# Antibody variants against a Lactobacillales phosphoenolpyruvate–glycerone phosphotransferase

A helical phenylalanine, touched by both antibody chains, was the most distinctive residue of this site on phosphoenolpyruvate–glycerone phosphotransferase from Lactobacillales. The structures and outcomes described here were computed, and are plausible but untested by experiment.

Target sequence: MSNLLILVSHSPQITEGLKELLETMVPDDNNRFEVIAAGGTDDGEIGTSVNRILDPILANPDKEIFIFTDMGSAVLSAETALDFLDDDAKSHTHLVKGPLVEGAYVGAVQSTIDRTPEELLQAVKKQS

Starting antibody Fv: VH: QVQLQESGPGLVKPSQTLSLTCSFSGFSLDEQENAVGWIRQPSGKGLEWLAYIDWEGNTYYNPSLKSRLTISKDTSKNQVSLKITSVTAADTAVYFCARAMLNIIQYWGQGTLVTVSS VL: DIQMTQSTSSLSASVGDRVTITCRASQRIEHYVAWYQQKPGKAVKLLIYYMMQRQSGVPSRFSGSGSGTDYTLTISSLQQEDFATYFCQQVYSPTITFGQGTKLEIK

Numbering is sequential along each chain and follows no antibody scheme. Antibody residues are labelled heavy or light, and all others belong to the target. Each candidate was made from, and compared with, the best design so far, called the reference.

At the start, heavy Met101, Leu102 and Ile104 in CDR-H3 gathered around target Phe84, together with light Tyr49. The light chain also reached target Asn51, Leu54, Asp55, Leu58 and Asp86.

## 1. Light His31 to Asp

Mutating light His31 to Asp left the candidate behind in the prediction. This CDR-L1 histidine had rested against target Asp55 and hydrogen-bonded to it. The candidate could not be placed reliably, but repulsion between neighbouring carboxylates was a plausible cause.

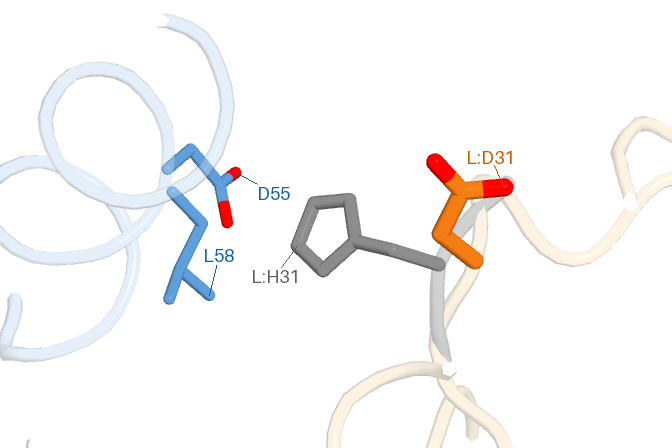
Light His31 (gray) to Asp (orange), overlaid on the reference pose beside target Asp55 and Leu58 (blue). In every panel, a dashed line is a polar contact in that particular model; the discussion ignores those that don't recur across predictions.

## 2. Heavy Gln106 to Ala, light His31 to Leu, light Tyr50 to Met

Together, heavy Gln106 to Ala, light His31 to Leu and light Tyr50 to Met came out behind. Heavy Gln106 had only grazed Phe84, whereas light His31 and Tyr50 had hydrogen-bonded to target Asp55 and Asn51, respectively. Their nonpolar replacements probably gave up those bonds, although no dependable pose emerged and no mutation could be blamed individually.

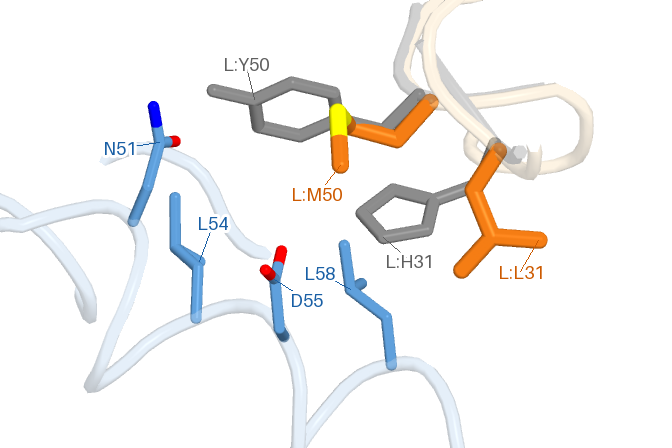
Light Tyr50 to Met and His31 to Leu, overlaid on the reference pose near target Asn51, Leu54, Asp55 and Leu58.

## 3. Heavy Met101 to Phe, heavy Leu102 to Ala, light Tyr49 to Leu

The candidate with heavy Met101 to Phe, heavy Leu102 to Ala and light Tyr49 to Leu fell behind the reference. All the original residues had pressed against Phe84, with heavy Leu102 also reaching Val50 and light Tyr49 hydrogen-bonding to the Phe84 backbone. Reshaping them together may have spoiled the fit around the ring, but the new arrangement was uncertain.

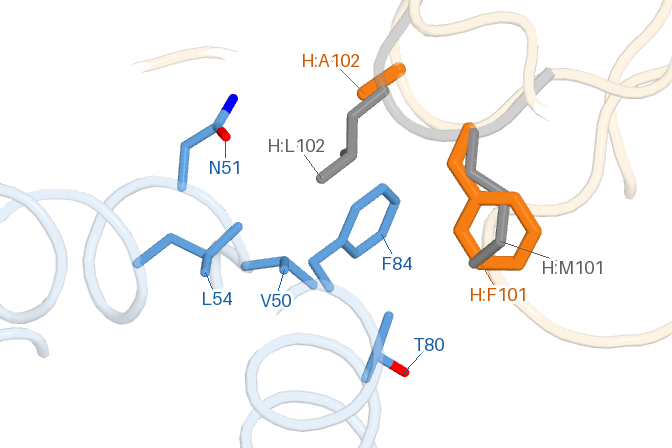
Heavy Leu102 to Ala and Met101 to Phe, overlaid on the reference pose near target Val50, Thr80 and Phe84.

## 4. Heavy Ile104 to Val

Heavy Ile104 to Val came out far ahead in the prediction and became the reference. Valine, shorter by a carbon, still lay against Phe84. Elsewhere, heavy Gln32 gained a hydrogen bond to Thr80, the backbone of light Arg54 bonded to Asp86, and light Tyr50 traded contact with Leu54 for Phe84. The smaller side chain perhaps let both chains settle more snugly onto the target.

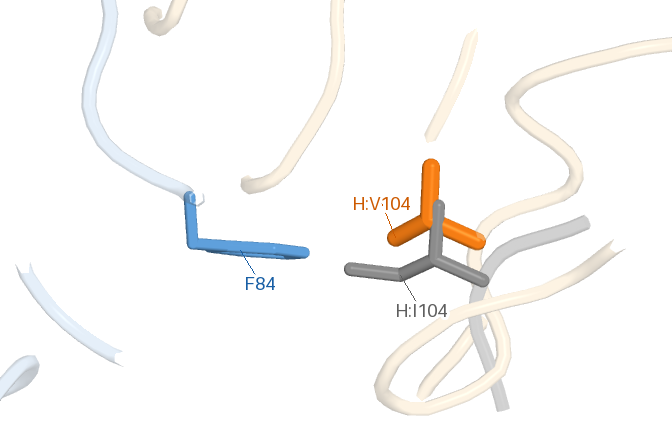
Heavy Ile104 to Val beside target Phe84.

## 5. Light Tyr50 to Phe

With light Tyr50 mutated to Phe, the candidate finished behind. The CDR-L2 ring still met Leu58 and Phe84, but without its hydroxyl it lost the hydrogen bond to Asn51. Heavy Gln32 also lost its bond to Thr80, and heavy Leu102 its contact with Val50, suggesting that the hydroxyl helped align the wider interface.

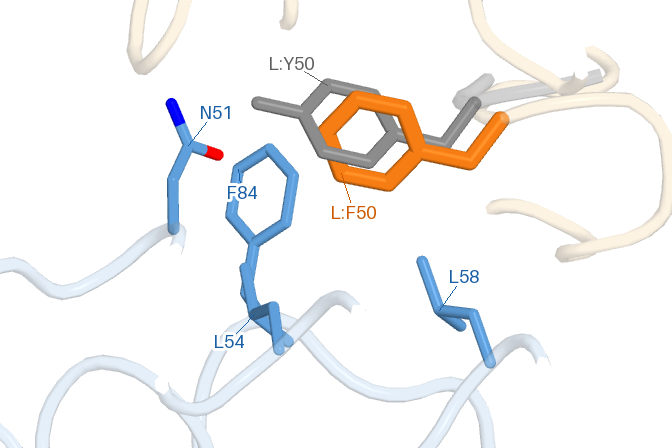
Light Tyr50 to Phe among target Asn51, Leu54, Leu58 and Phe84.

## 6. Heavy Gln32 to Leu, heavy Val104 to Ile, light Arg54 to Lys

The prediction put heavy Gln32 to Leu, heavy Val104 to Ile and light Arg54 to Lys, combined, far behind. Heavy position 32 exchanged hydrogen bonds to Ser77 and Thr80 for packing against Leu76 and Ser77. Heavy Ile104 still touched Phe84, and light Lys54 kept the backbone bond to Asp86. Restoring isoleucine was a natural suspect given candidate 4, though its share was not isolated here.

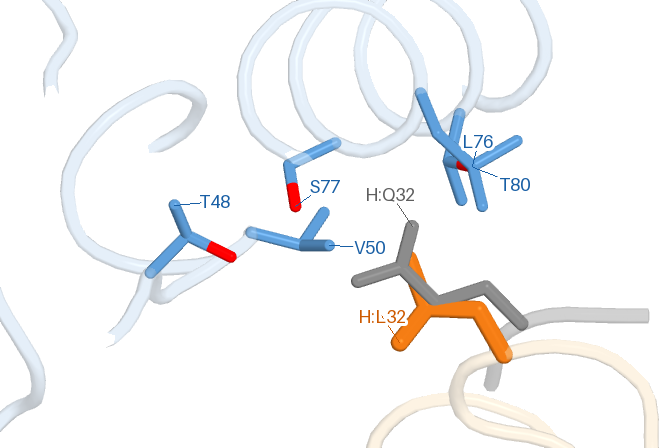
Heavy Gln32 to Leu near target Val50, Leu76, Ser77 and Thr80.

## 7. Heavy Gln32 to His, heavy Glu33 to Asp, light Gln53 to Ile

Combining heavy Gln32 to His, heavy Glu33 to Asp and light Gln53 to Ile left the candidate far behind. In the reference, heavy Gln32 had bonded to Ser77 and Thr80, heavy Glu33 had leaned on Val50 and Thr80, and light Gln53 had bonded to Asp86. Aspartate's shorter reach and isoleucine's lack of a polar group may have mattered, but the model offered no trustworthy placement to check.

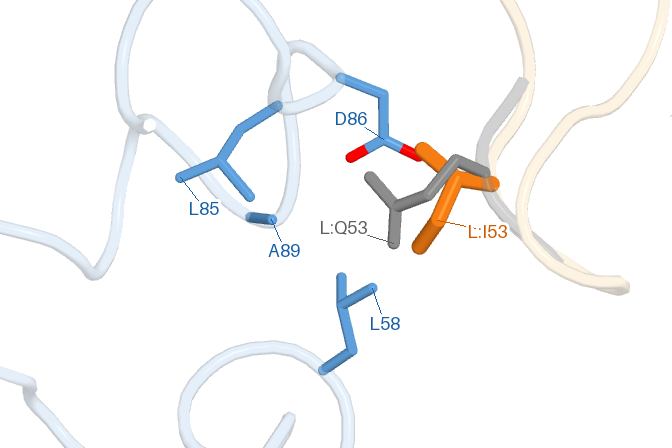
Light Gln53 to Ile, overlaid on the reference pose near target Leu58, Leu85, Asp86 and Ala89.

## 8. Heavy Gln106 to Trp, light His31 to Asn, light Gln53 to Tyr

Heavy Gln106 to Trp, light His31 to Asn and light Gln53 to Tyr jointly came out far behind. The light mutations replaced hydrogen-bond partners of Asp55 and Asp86, while the heavy one added bulk near Phe84. Crowding or lost bonds were both possible, and the binding geometry remained unresolved.

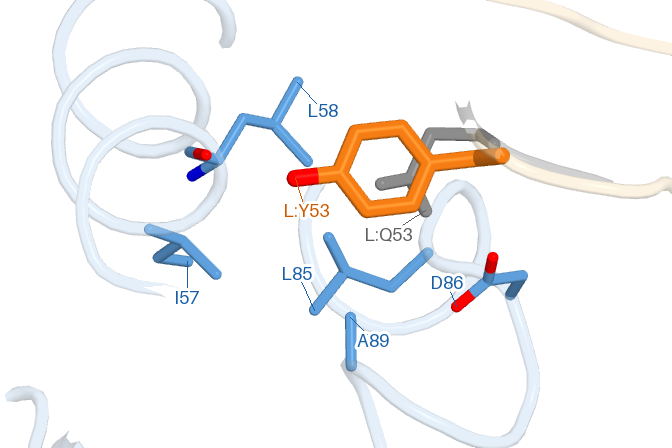
Light Gln53 to Tyr, overlaid on the reference pose near target Ile57, Leu58, Leu85 and Asp86.

## 9. Light Met52 to Asn

Mutating light Met52 to Asn put the candidate far behind in the prediction. Either side chain merely brushed Asp86, although heavy Gln32 lost its bond to Thr80. The local contacts did not explain so large a drop.

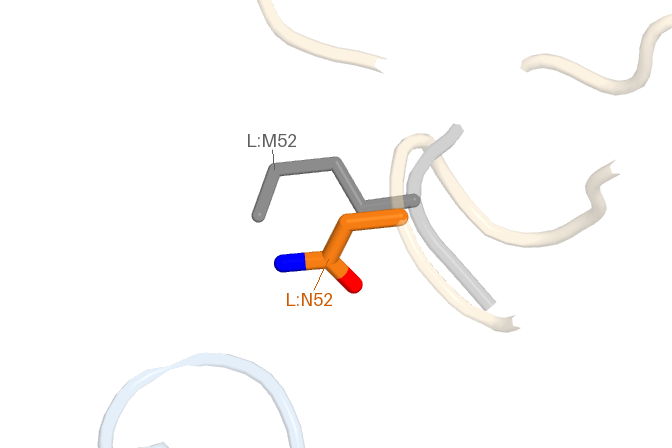
Light Met52 to Asn, with no target residue close enough to be drawn.

## 10. Light Tyr32 to Arg

With light Tyr32 mutated to Arg, the candidate came out ahead and became the reference. Tyrosine had touched Asn51 and hydrogen-bonded to Asp55, whereas arginine formed a salt bridge with Asp55. Charge pairing apparently outweighed the loss of the light His31 bond to Asp55 and the heavy Leu102 contact with Val50.

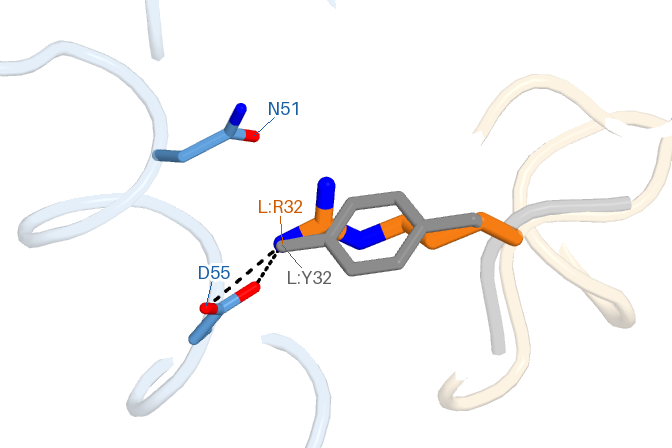
Light Tyr32 to Arg beside target Asn51 and Asp55.

## 11. Heavy Met101 to Arg

Heavy Met101 to Arg came out behind. Methionine had nestled against Phe84, but arginine only skimmed Thr80, Asp83 and Phe84, and heavy Glu33 lost contact with Val50. The charge seemingly cost hydrophobic packing without earning a salt bridge to Asp83.

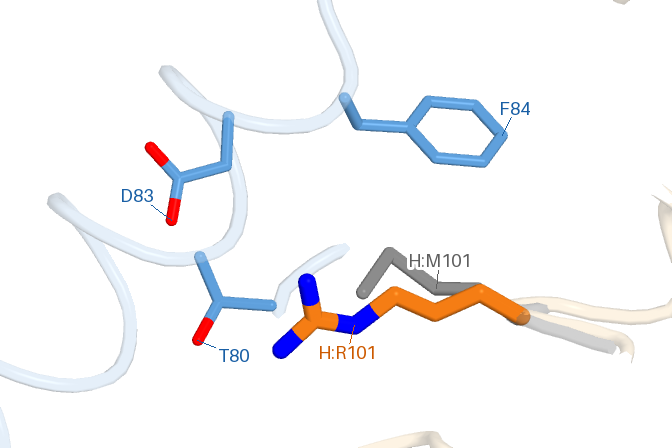
Heavy Met101 to Arg near target Thr80, Asp83 and Phe84.

## 12. Light Arg32 to Asn

The prediction placed light Arg32 to Asn far behind the reference. Short, neutral asparagine could not reproduce the salt bridge to Asp55. No reliable pose was found, but tyrosine and arginine had both reached that aspartate, so length probably mattered alongside charge.

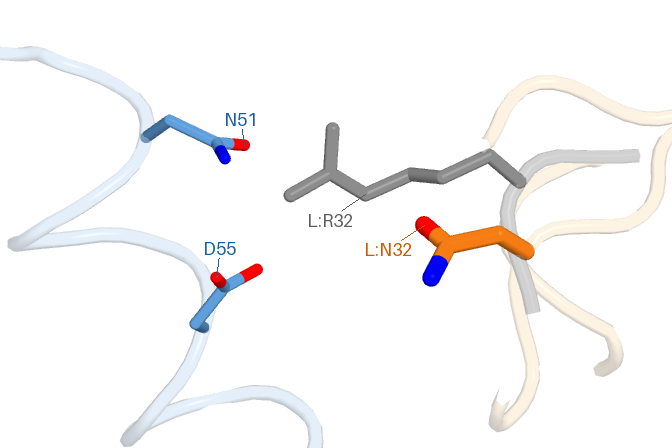
Light Arg32 to Asn near target Asn51 and Asp55.

## 13. Heavy Gln32 to Leu, heavy Met101 to Val, light Thr95 to Pro

Together, heavy Gln32 to Leu, heavy Met101 to Val and light Thr95 to Pro came out ahead, and all were carried forward. Heavy Leu32 replaced hydrogen bonds to Ser77 and Thr80 with packing across Val50, Leu76, Ser77 and Thr80, a partly hydrophobic patch that plausibly suited it. Heavy Val101 stayed against Phe84, while light position 95 had no lasting target contact before or after. No mutation could take sole credit, but the leucine seen in candidate 6 was evidently acceptable in this setting.

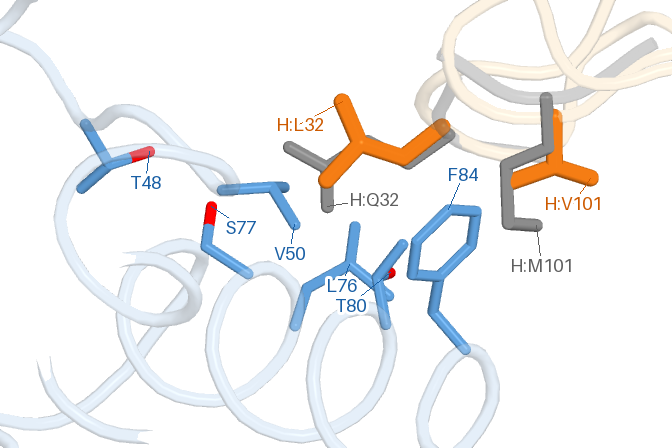
Heavy Gln32 to Leu and Met101 to Val near target Val50, Leu76, Ser77, Thr80 and Phe84.

## 14. Heavy Asn34 to Ser, heavy Val101 to Met, heavy Ile105 to Val

The candidate with heavy Asn34 to Ser, Val101 to Met and Ile105 to Val finished about level, so the reference stayed. Heavy positions 34 and 105 made no persistent target contact, and methionine met Phe84 as valine had. Either nonpolar residue appeared to serve at heavy position 101, unless the other mutations masked a difference.

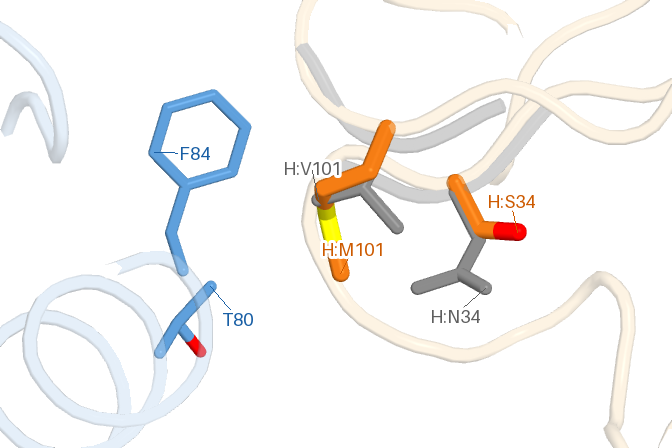
Heavy Val101 to Met and Asn34 to Ser near target Thr80 and Phe84.

## The resulting design

Candidate 13 was the best overall, far ahead of the start and with a confidently predicted interface. It carried heavy Leu32, Val101 and Val104, and light Arg32 and Pro95.

Final sequence: VH: QVQLQESGPGLVKPSQTLSLTCSFSGFSLDELENAVGWIRQPSGKGLEWLAYIDWEGNTYYNPSLKSRLTISKDTSKNQVSLKITSVTAADTAVYFCARAVLNVIQYWGQGTLVTVSS VL: DIQMTQSTSSLSASVGDRVTITCRASQRIEHRVAWYQQKPGKAVKLLIYYMMQRQSGVPSRFSGSGSGTDYTLTISSLQQEDFATYFCQQVYSPPITFGQGTKLEIK

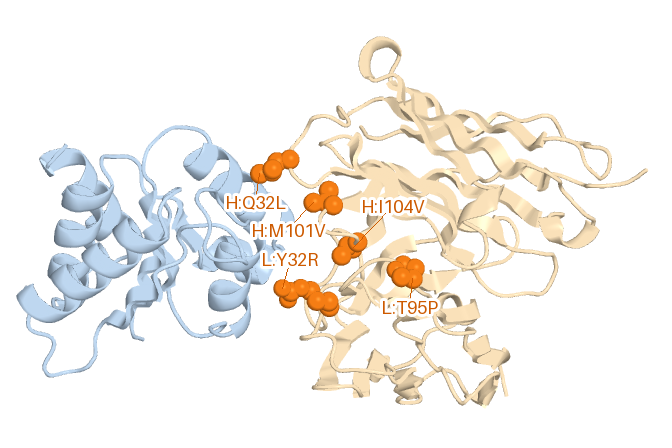
The final complex, with the target pale blue, the antibody pale orange and side chains that differ from the start as orange spheres.

## What this target wanted

The predictions favored nonpolar side chains around target Phe84: Val or Met at heavy 101, Leu at heavy 102 and especially Val at heavy 104. Nearby, heavy Leu32 and Glu33 covered target Val50 and Thr80, though neither was tested alone.

On the light chain, they favored a long, positive side chain at position 32 facing target Asp55, and tyrosine at position 50 to bond with target Asn51. Light Tyr49, Gln53 and the Arg54 backbone supplied hydrogen bonds around target Asp86.

The single substitutions to avoid, by these predictions, were Ile at heavy 104, Arg at heavy 101, Asp at light 31, Phe at light 50, and Asn at light 32 or 52.